# Mutating a nanobody against a bacterial carrier domain-containing protein

The target, a carrier domain-containing protein from bacteria: MTEQEIFAVLRRHLLDVLPELDESRIQLDRSMKDLGANSIDRMDVVIGVQDELGVNVPTSAMKDVHDLRSLVVALQAHS

The starting nanobody, numbered sequentially along its chain: QVQLQESGGGLVQAGGSLRLSCAASGTDFSISAFGWYRQAPGKERELVAGIFRRGRTKYADSVKGRFTISRDNAKNTVYLQMNSLKPEDTAVYYCAVIEFSDGTYGIEVPYWGQGTQVTVSS

A model of the two together, with the target as the first chain:
């Protein structure tokens, strides 16, 4: 899948978990924390995206993820 | 005090099945994420399966299709159904509470069970 396709999936999960989130704020240079996601919300989004995409990102690879772009890159690298 | 109590381990022949149980107390079970980890002799503890909110699950590649994690919120219990067991599955299995770390998307385990031994003979 392309990064753009993965980002579209990520956007849907963010809006599902944070229904009050303004979609225009969902940009690749933002973190989920910047968008108002607490640790439970972030877990729901990350696990939900991995489940939909059928990917399994190792815990070690997630340590370098700090924004939506790096999350999309990590998801693509393990798909 | 969060407490996790595993049960259901034992000795089983290759190709057999076991079901592990983990009774949890002292946490808000319905919003918590849980995992089963295992540690074989000389190896690091690894995530085998995780169960999260909204019925989502995650499995190590080595157990996909053979193991199933589930939860019963009414009993505050997490299960691991292990089918088609192999000698390579021999390990101490730990129940764990899973959390994301603060400023990263890393997984932390603030609470571990005491472990239950699973031994798969050939």
């Amino acid at each position: 899948m392309t990064e753009q396709e993965i980002f579209a999936v990520l956007r849907r999960h963010l809006l599902d978990v944070l229904p009050e989130l303004d979609e225009s704020r969902i940009q690749l240079d933002r973190s989920m924390k910047d968008l108002g996601a607490n640790s439970i919300d972030r877990m729901d989004v990350v696990i939900g995206v991995q489940d939909e995409l059928g990917v399994n990102v190792p815990t070690s690879a997630m340590k370098d993820v700090h924004d939506l772009r790096s999350l999309v890159v990590a998801l693509q690298a393990h798909s | 005090q969060v407490q996790l109590q595993e049960s259901g381990g034992g000795l089983v022949q290759a190709g057999g099945s076991l079901r592990l149980s983990c009774a949890a107390s002292g946490t808000d079970f319905s919003i918590s994420a849980f995992g089963w980890y295992r540690q074989a002799p000389g190896k690091e503890r690894e995530l085998v399966a995780g169960i999260f909110r909204r019925g989502r699950t995650k499995y190590a590649d080595s157990v996909k299709g053979r193991f199933t994690i589930s939860r019963d919120n009414a009993k505050n219990t997490v299960y691991l159904q292990m089918n088609s067991l192999k000698p390579e599955d021999t390990a101490v299995y730990y129940c764990a509470v899973i959390e994301f770390s603060d400023g990263t998307y890393g997984i932390e385990v603030p609470y571990w069970g005491q472990g239950t031994q699973v031994t798969v003979s050939s």

All structures and effects on binding described here were computed, not measured.

## 1. A33G/T104S

In the binder, A33 of CDR1 rested against target M43, and T104 of CDR3 grazed target K63 and V65. The A33G/T104S mutant was predicted to bind worse than the starting design, the first baseline. It could not be placed reliably on the target. Each mutation removed a methyl group, and glycine also loosens a backbone, but their effects were not separable here.

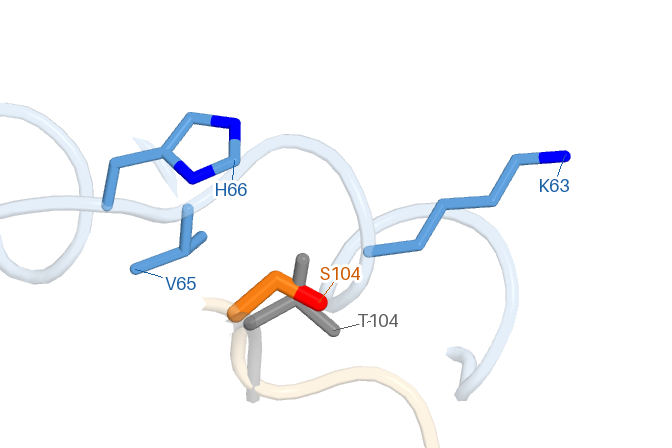
T104S near target K63, V65 and H66, with the old side chain gray, the new one orange and target residues blue. The close-ups each come from a single predicted structure, whose polar contacts are dashed; only those that persist from model to model count as bonds in the text.

## 2. F52M/R54D

In CDR2, F52 lay against target M43 and I47, while R54 brushed target V17. With F52M/R54D, the binder was expected to bind less avidly than the baseline. No convincing complex emerged. One possible cause was the charge reversal, which put a carboxylate near the acidic target residues D16 and D44.

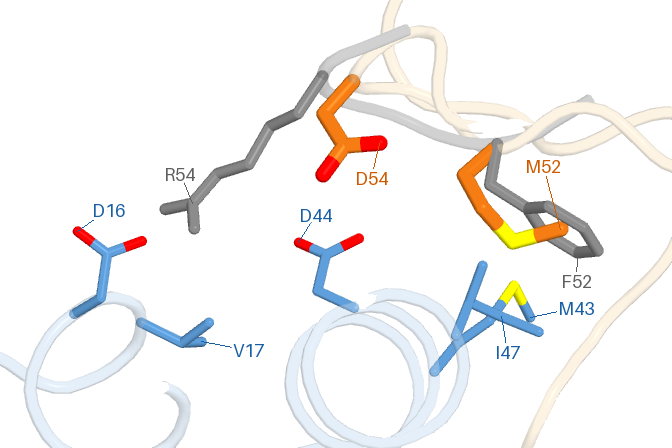
F52M/R54D laid onto the baseline pose, near target D16, V17, M43, D44 and I47.

## 3. T104S

Binder T104, with its light touch on target K63 and V65, was now mutated alone. With T104S in place, the binder matched the baseline in the predictions, and the mutation was not kept. Serine made only glancing contact with target R42 and V65. The threonine methyl thus seemed dispensable, pointing to A33G as the likelier liability in mutant 1.

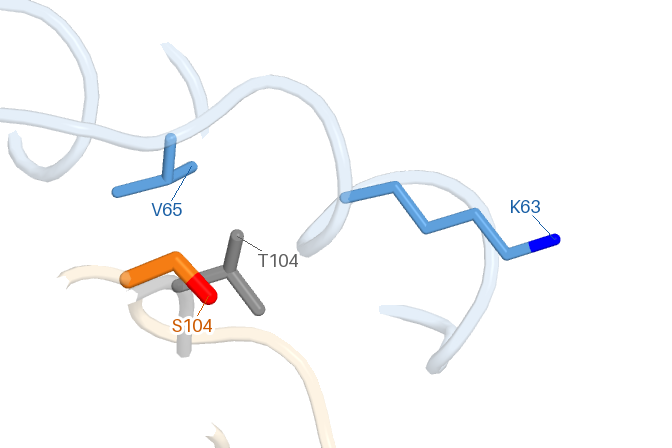
T104S beside target K63 and V65.

## 4. R54N/T104L/Y105F

Binder R54 and T104 were peripheral, but Y105 of CDR3 hydrogen-bonded to the backbone of target M32 and nestled among M32, R42, M62, V65 and H66. In predicted binding, R54N/T104L/Y105F made the binder inferior to the baseline. Its position on the target was uncertain. Losing the tyrosine hydroxyl may have mattered, as may the lost charge at 54 or the added bulk at 104.

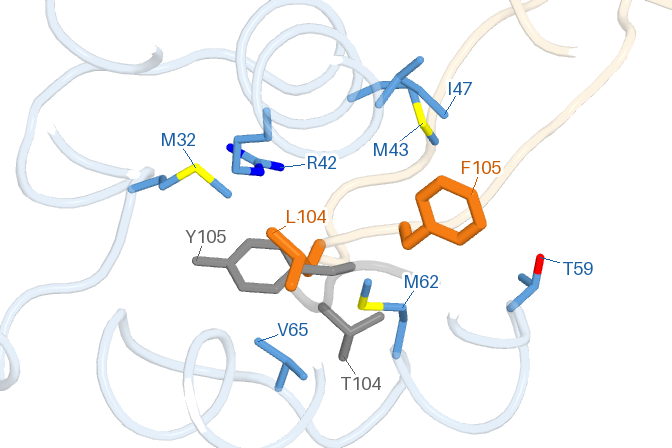
Y105F and T104L, with target residues including M32, R42, M62 and V65.

## 5. A33T/F52W/K58R

Binder A33 and F52 both leaned on target M43, F52 also reached target I47, and K58 of CDR2 hydrogen-bonded to the backbone of target V57. Introduced together, A33T/F52W/K58R were a setback for predicted binding. No dependable pose was found. All three side chains grew, so crowding around target M43 was plausible, though no single mutation could be blamed.

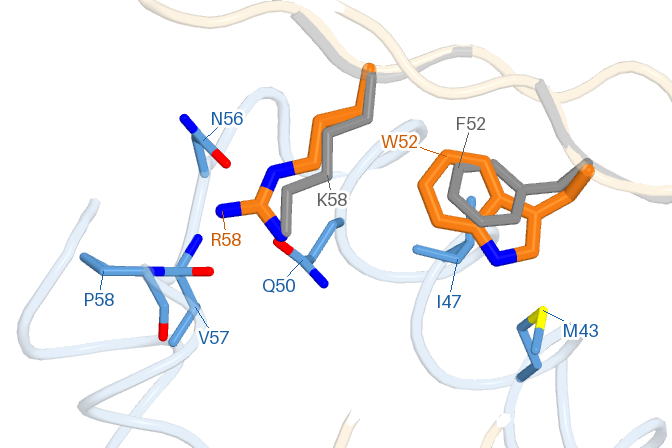
K58R and F52W laid onto the baseline pose, near target M43, I47, Q50 and V57.

## 6. I31L/I98E/E99Q

Binder I31 of CDR1 skimmed target I40, and I98 and E99 of CDR3 lay at the edge of target M43. The I31L/I98E/E99Q mutant was predicted to bind worse than the baseline. Its binding mode was unresolved. Such faint contacts explained little, although a charge at 98 might have been awkward beside the nonpolar methionine.

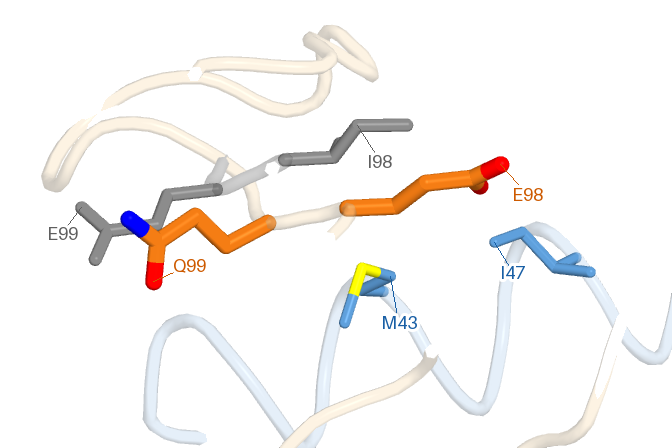
I98E and E99Q near target M43 and I47.

## 7. I98L/F100V

Binder I98 only grazed target M43, whereas F100 of CDR3 pressed against target R42, M43 and V46. With I98L/F100V, the binder was expected to bind less avidly than the baseline. It gave no trustworthy complex. Valine was probably too short to cover the surface spanned by the phenyl ring, though I98L may have contributed.

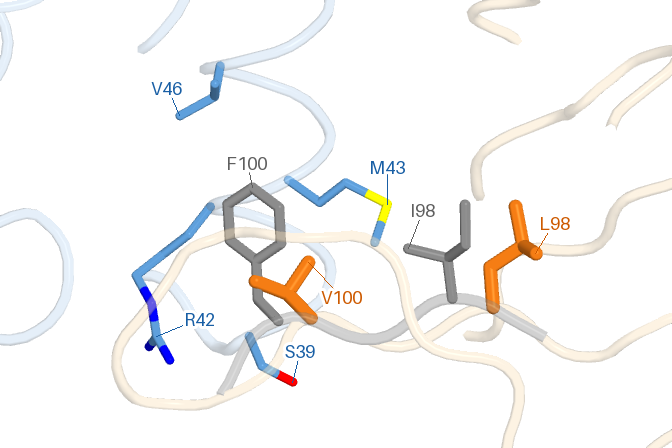
F100V and I98L, with target S39, R42, M43 and V46.

## 8. Y105E

Binder Y105 bonded to the backbone of target M32 and filled the space beside target R42, M62, V65 and H66. With Y105E in place, the binder was computed to match the baseline, and tyrosine was retained.

Glutamate stayed against target M32, V65 and H66, hydrogen-bonded to the backbone of M32 and K33, and formed a salt bridge with R42. Its own backbone bonded to that of target V65. These polar interactions apparently compensated for the lost ring.

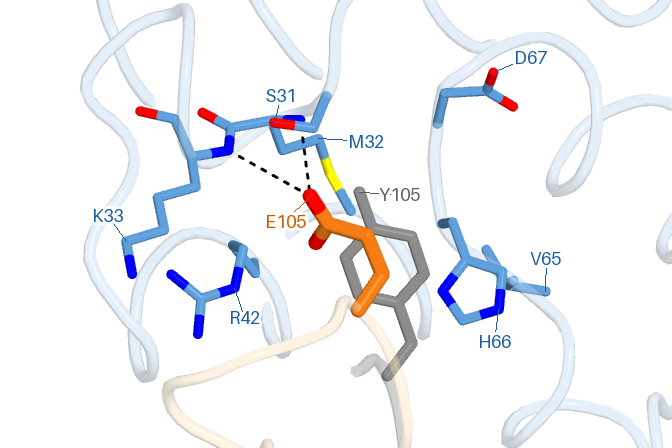
Y105E among target M32, K33, R42, V65 and H66.

## 9. I98E/T104S/G106Y

These CDR3 residues all made marginal contacts: I98 with target M43, T104 with target K63 and V65, and G106 with target M62. In modelled binding, I98E/T104S/G106Y made the binder inferior to the baseline. It had no well-defined placement. T104S had been neutral alone, so suspicion fell on the other two, particularly I98E, which was shared with mutant 6.

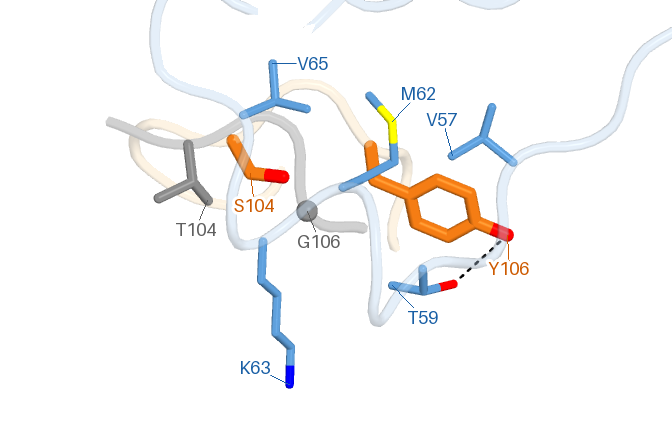
G106Y and T104S near target T59, M62, K63 and V65.

## 10. I31E/F52T/G106F

Binder I31 brushed target I40, F52 covered target M43 and I47, and G106 just reached target M62. Introduced together, I31E/F52T/G106F improved predicted binding, and this mutant became the baseline.

Binder E31 remained marginal. T52 kept the contacts with target M43 and I47 and added a hydrogen bond to D44, while F106 settled against target T59 and K63. Nearby, binder R53 gained a salt bridge with target D41, and R54 closed in on target V17 and D44. A smaller, polar residue at 52 may have let CDR2 approach the acidic patch while the new ring extended the interface, but neither was tested alone.

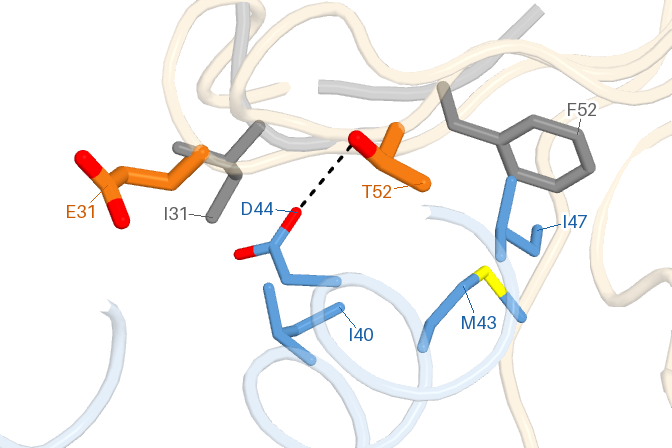
F52T and I31E, with target I40, M43, D44 and I47.

## 11. S101A/Y105I

In the new baseline, the backbone of binder S101 hydrogen-bonded to target R42, and Y105 contacted target M32, R42, V46, M62 and V65. The S101A/Y105I mutant was predicted to bind worse.

Binder A101 merely grazed target R42, and I105 kept only V46, M62 and V65. New salt bridges from binder R54 and R56 to target D16 did not make up the difference. The weakened hold on target R42 and M32, which both tyrosine and glutamate at 105 had reached, was a likely cause.

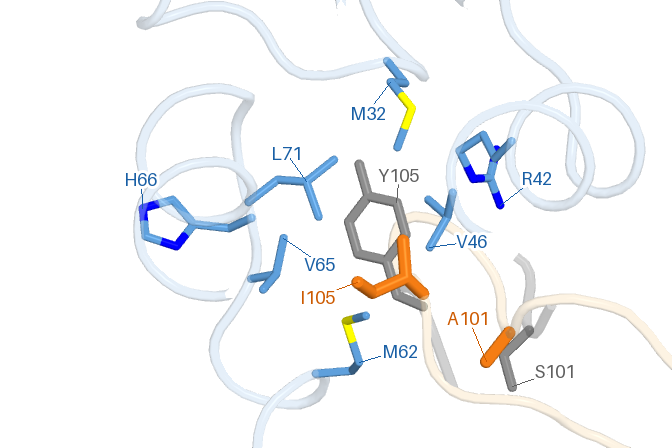
Y105I and S101A, with target residues including M32, R42, V46, M62 and V65.

## 12. R56G

Binder R56 of CDR2 lay across target I47 and G48. With R56G, the binder was expected to bind far more avidly, and the mutation was carried forward.

Glycine hardly reached target I47 and D51. Binder R53 gained a backbone hydrogen bond to target D44, but three links were lost: binder T52 to target D44, S101 to target R42, and D102 to target K33. The contacts alone did not explain so large a gain. Removing a long side chain, or allowing a tighter turn, perhaps let CDR2 sit more comfortably against the target helix.

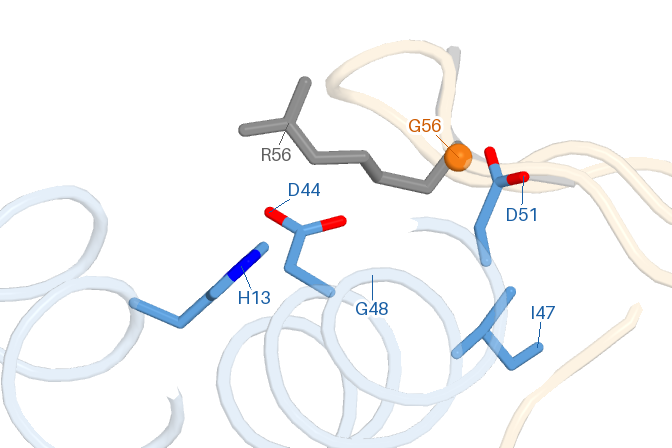
R56G near target D44, I47, G48 and D51.

## 13. T52N

Binder T52 sat against target M43, D44 and I47. With T52N in place, the binder matched the baseline in predicted binding, so threonine stayed.

Asparagine gave up target M43 but hydrogen-bonded to the backbone of D44. Binder K58 moved against target I47 and Q50, and binder K64 bonded to the backbone of target G54. Either small polar side chain seemed to suit position 52.

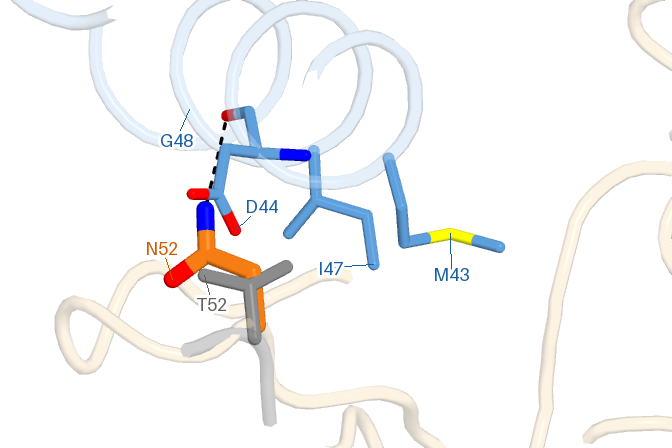
T52N beside target M43, D44, I47 and G48.

## 14. S101P

By this stage, binder S101 in CDR3 had only a slight contact with target R42. In predicted binding, S101P made the binder superior to the baseline, which it replaced.

Proline was just as peripheral, but the neighboring F100 gained a backbone hydrogen bond to target R42. Binder T52 and the R54 backbone bonded to target D44, while binder Y105 lost target V46. Because proline restricts backbone rotation, it may have held CDR3 in a favorable shape.

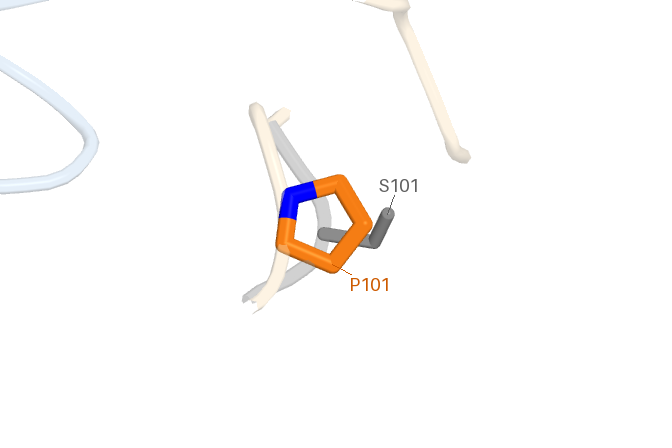
S101P, with no target residue close enough to be drawn.

## 15. R54F/Y105R

Binder R54 contacted target V17 and D44, bonding to the latter through its backbone. Binder Y105 bonded to the backbone of target M32 and lay against R42, V65 and H66. Introduced together, R54F/Y105R were a major setback for predicted binding.

No credible pose remained. Charge offered an explanation at both sites: a cation was removed near target D44, and another was added beside target K33 and R42, where glutamate had been tolerated.

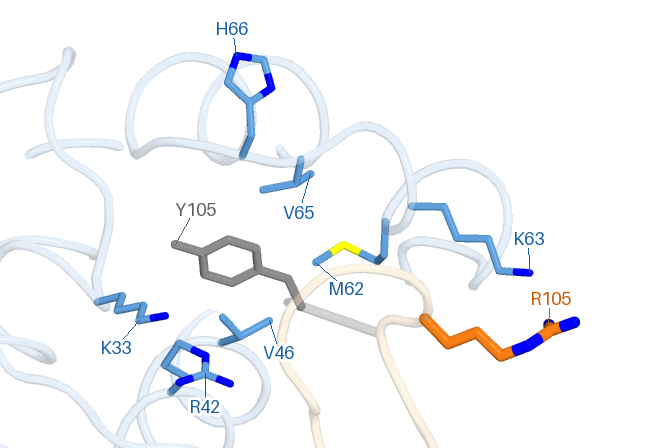
Y105R laid onto the baseline pose, near target K33, R42, M62, V65 and H66.

## 16. G103D/P110K

In CDR3, G103 skirted target K33 and R42, and P110 had no persistent contact with the target. The G103D/P110K mutant was predicted to bind better and became the baseline.

Binder D103 lay against target K33 and formed a salt bridge with it, and the backbone of binder D102 bonded to target R42. K110 stayed clear of the interface. Charge pairing was the more visible explanation, although an indirect effect of P110K could not be excluded.

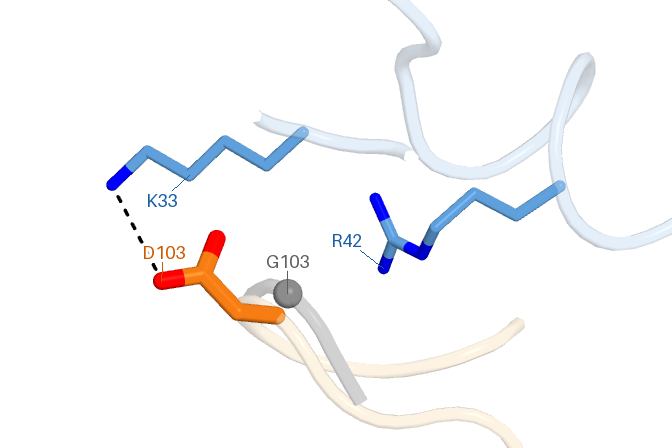
G103D beside target K33 and R42.

## 17. R53Y

Binder R53 of CDR2 rested on target I40 and D44, formed salt bridges with D41 and D44, and bonded to D44 through its backbone. With R53Y, the binder was expected to bind far less avidly than the baseline.

Tyrosine kept target I40 and hydrogen-bonded to D41, but both salt bridges vanished. Binder R54 took up a salt bridge with target D44, while binder T57 lost its hydrogen bonds to target D51. A neutral ring apparently could not replace a cation between two carboxylates.

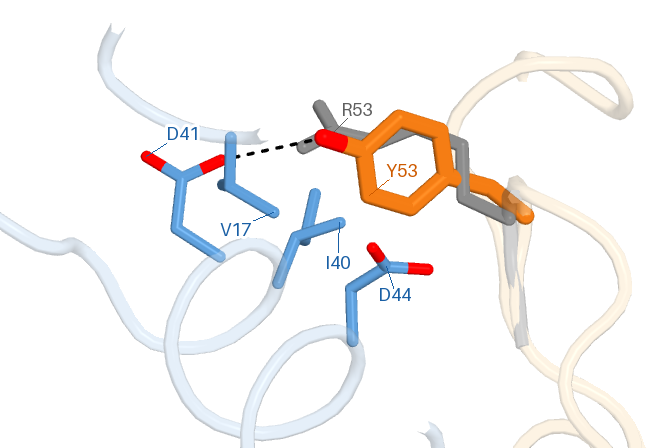
R53Y among target V17, I40, D41 and D44.

## 18. Y59F

Binder Y59 of CDR2 hydrogen-bonded to target N56 through its backbone. With Y59F in place, the binder was computed to match the baseline, and the mutation was not adopted. Phenylalanine preserved the same bond, which presumably had no need of the side-chain hydroxyl.

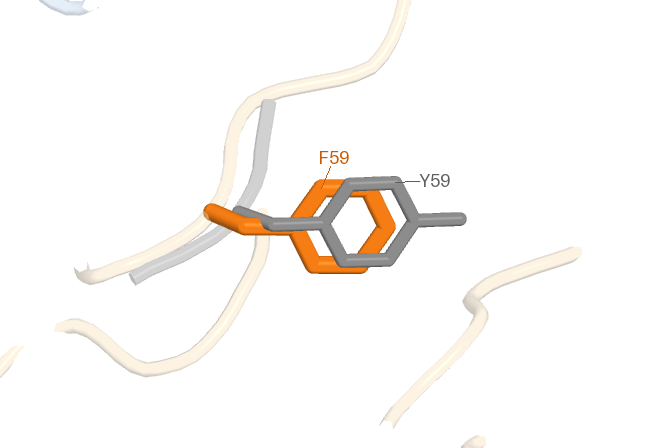
Y59F, with no target residue near enough to be drawn.

## The final design and what the target favors

The best design was mutant 16, carrying I31E/F52T/R56G/S101P/G103D/G106F/P110K. It had a confidently modelled interface and was predicted to bind far better than the starting nanobody.

Its sequence: QVQLQESGGGLVQAGGSLRLSCAASGTDFSESAFGWYRQAPGKERELVAGITRRGGTKYADSVKGRFTISRDNAKNTVYLQMNSLKPEDTAVYYCAVIEFPDDTYFIEVKYWGQGTQVTVSS

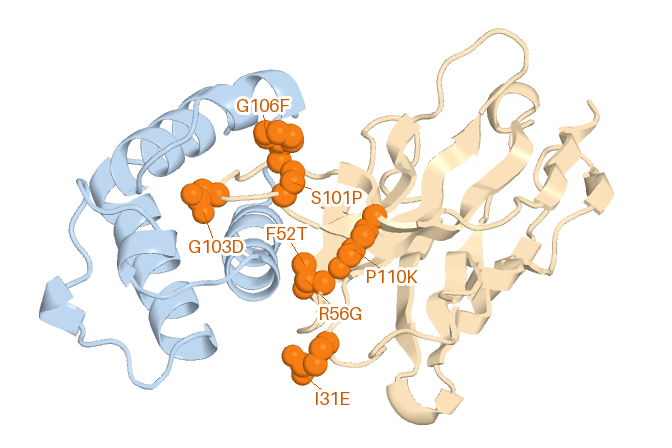
The final complex, with the target pale blue, the binder pale orange and the side chains that differ from the start as orange spheres.

The predictions favored a nonpolar center flanked by complementary charges. Target M43, V46 and I47 formed the center, covered by binder A33, T52, I98, F100 and I107. Mutants that resized A33, replaced I98 or shortened F100 all fared worse, though each carried other mutations.

On one flank, target D41 and D44 called for a cation at binder 53, the clearest single requirement, and R54 was best left in place beside it. The predictions also favored a small polar residue at 52 and glycine at 56. Further along the binder, T57, K58, the Y59 backbone and D61 supplied hydrogen bonds to target Q50, D51, N56 and V57.

On the other flank, target K33 and R42 suited an acidic residue at binder 103 and backbone hydrogen bonds from a CDR3 with proline at 101. Position 105 accepted tyrosine or glutamate, both able to bond to the backbone of target M32, and phenylalanine at 106 covered target T59 and K63.

The changes to avoid, by these predictions, were losing the charge at binder 53 and restoring arginine at 56. Less certainly, they included disturbing the nonpolar cover of target M43 and placing a positive or purely nonpolar side chain at binder 105.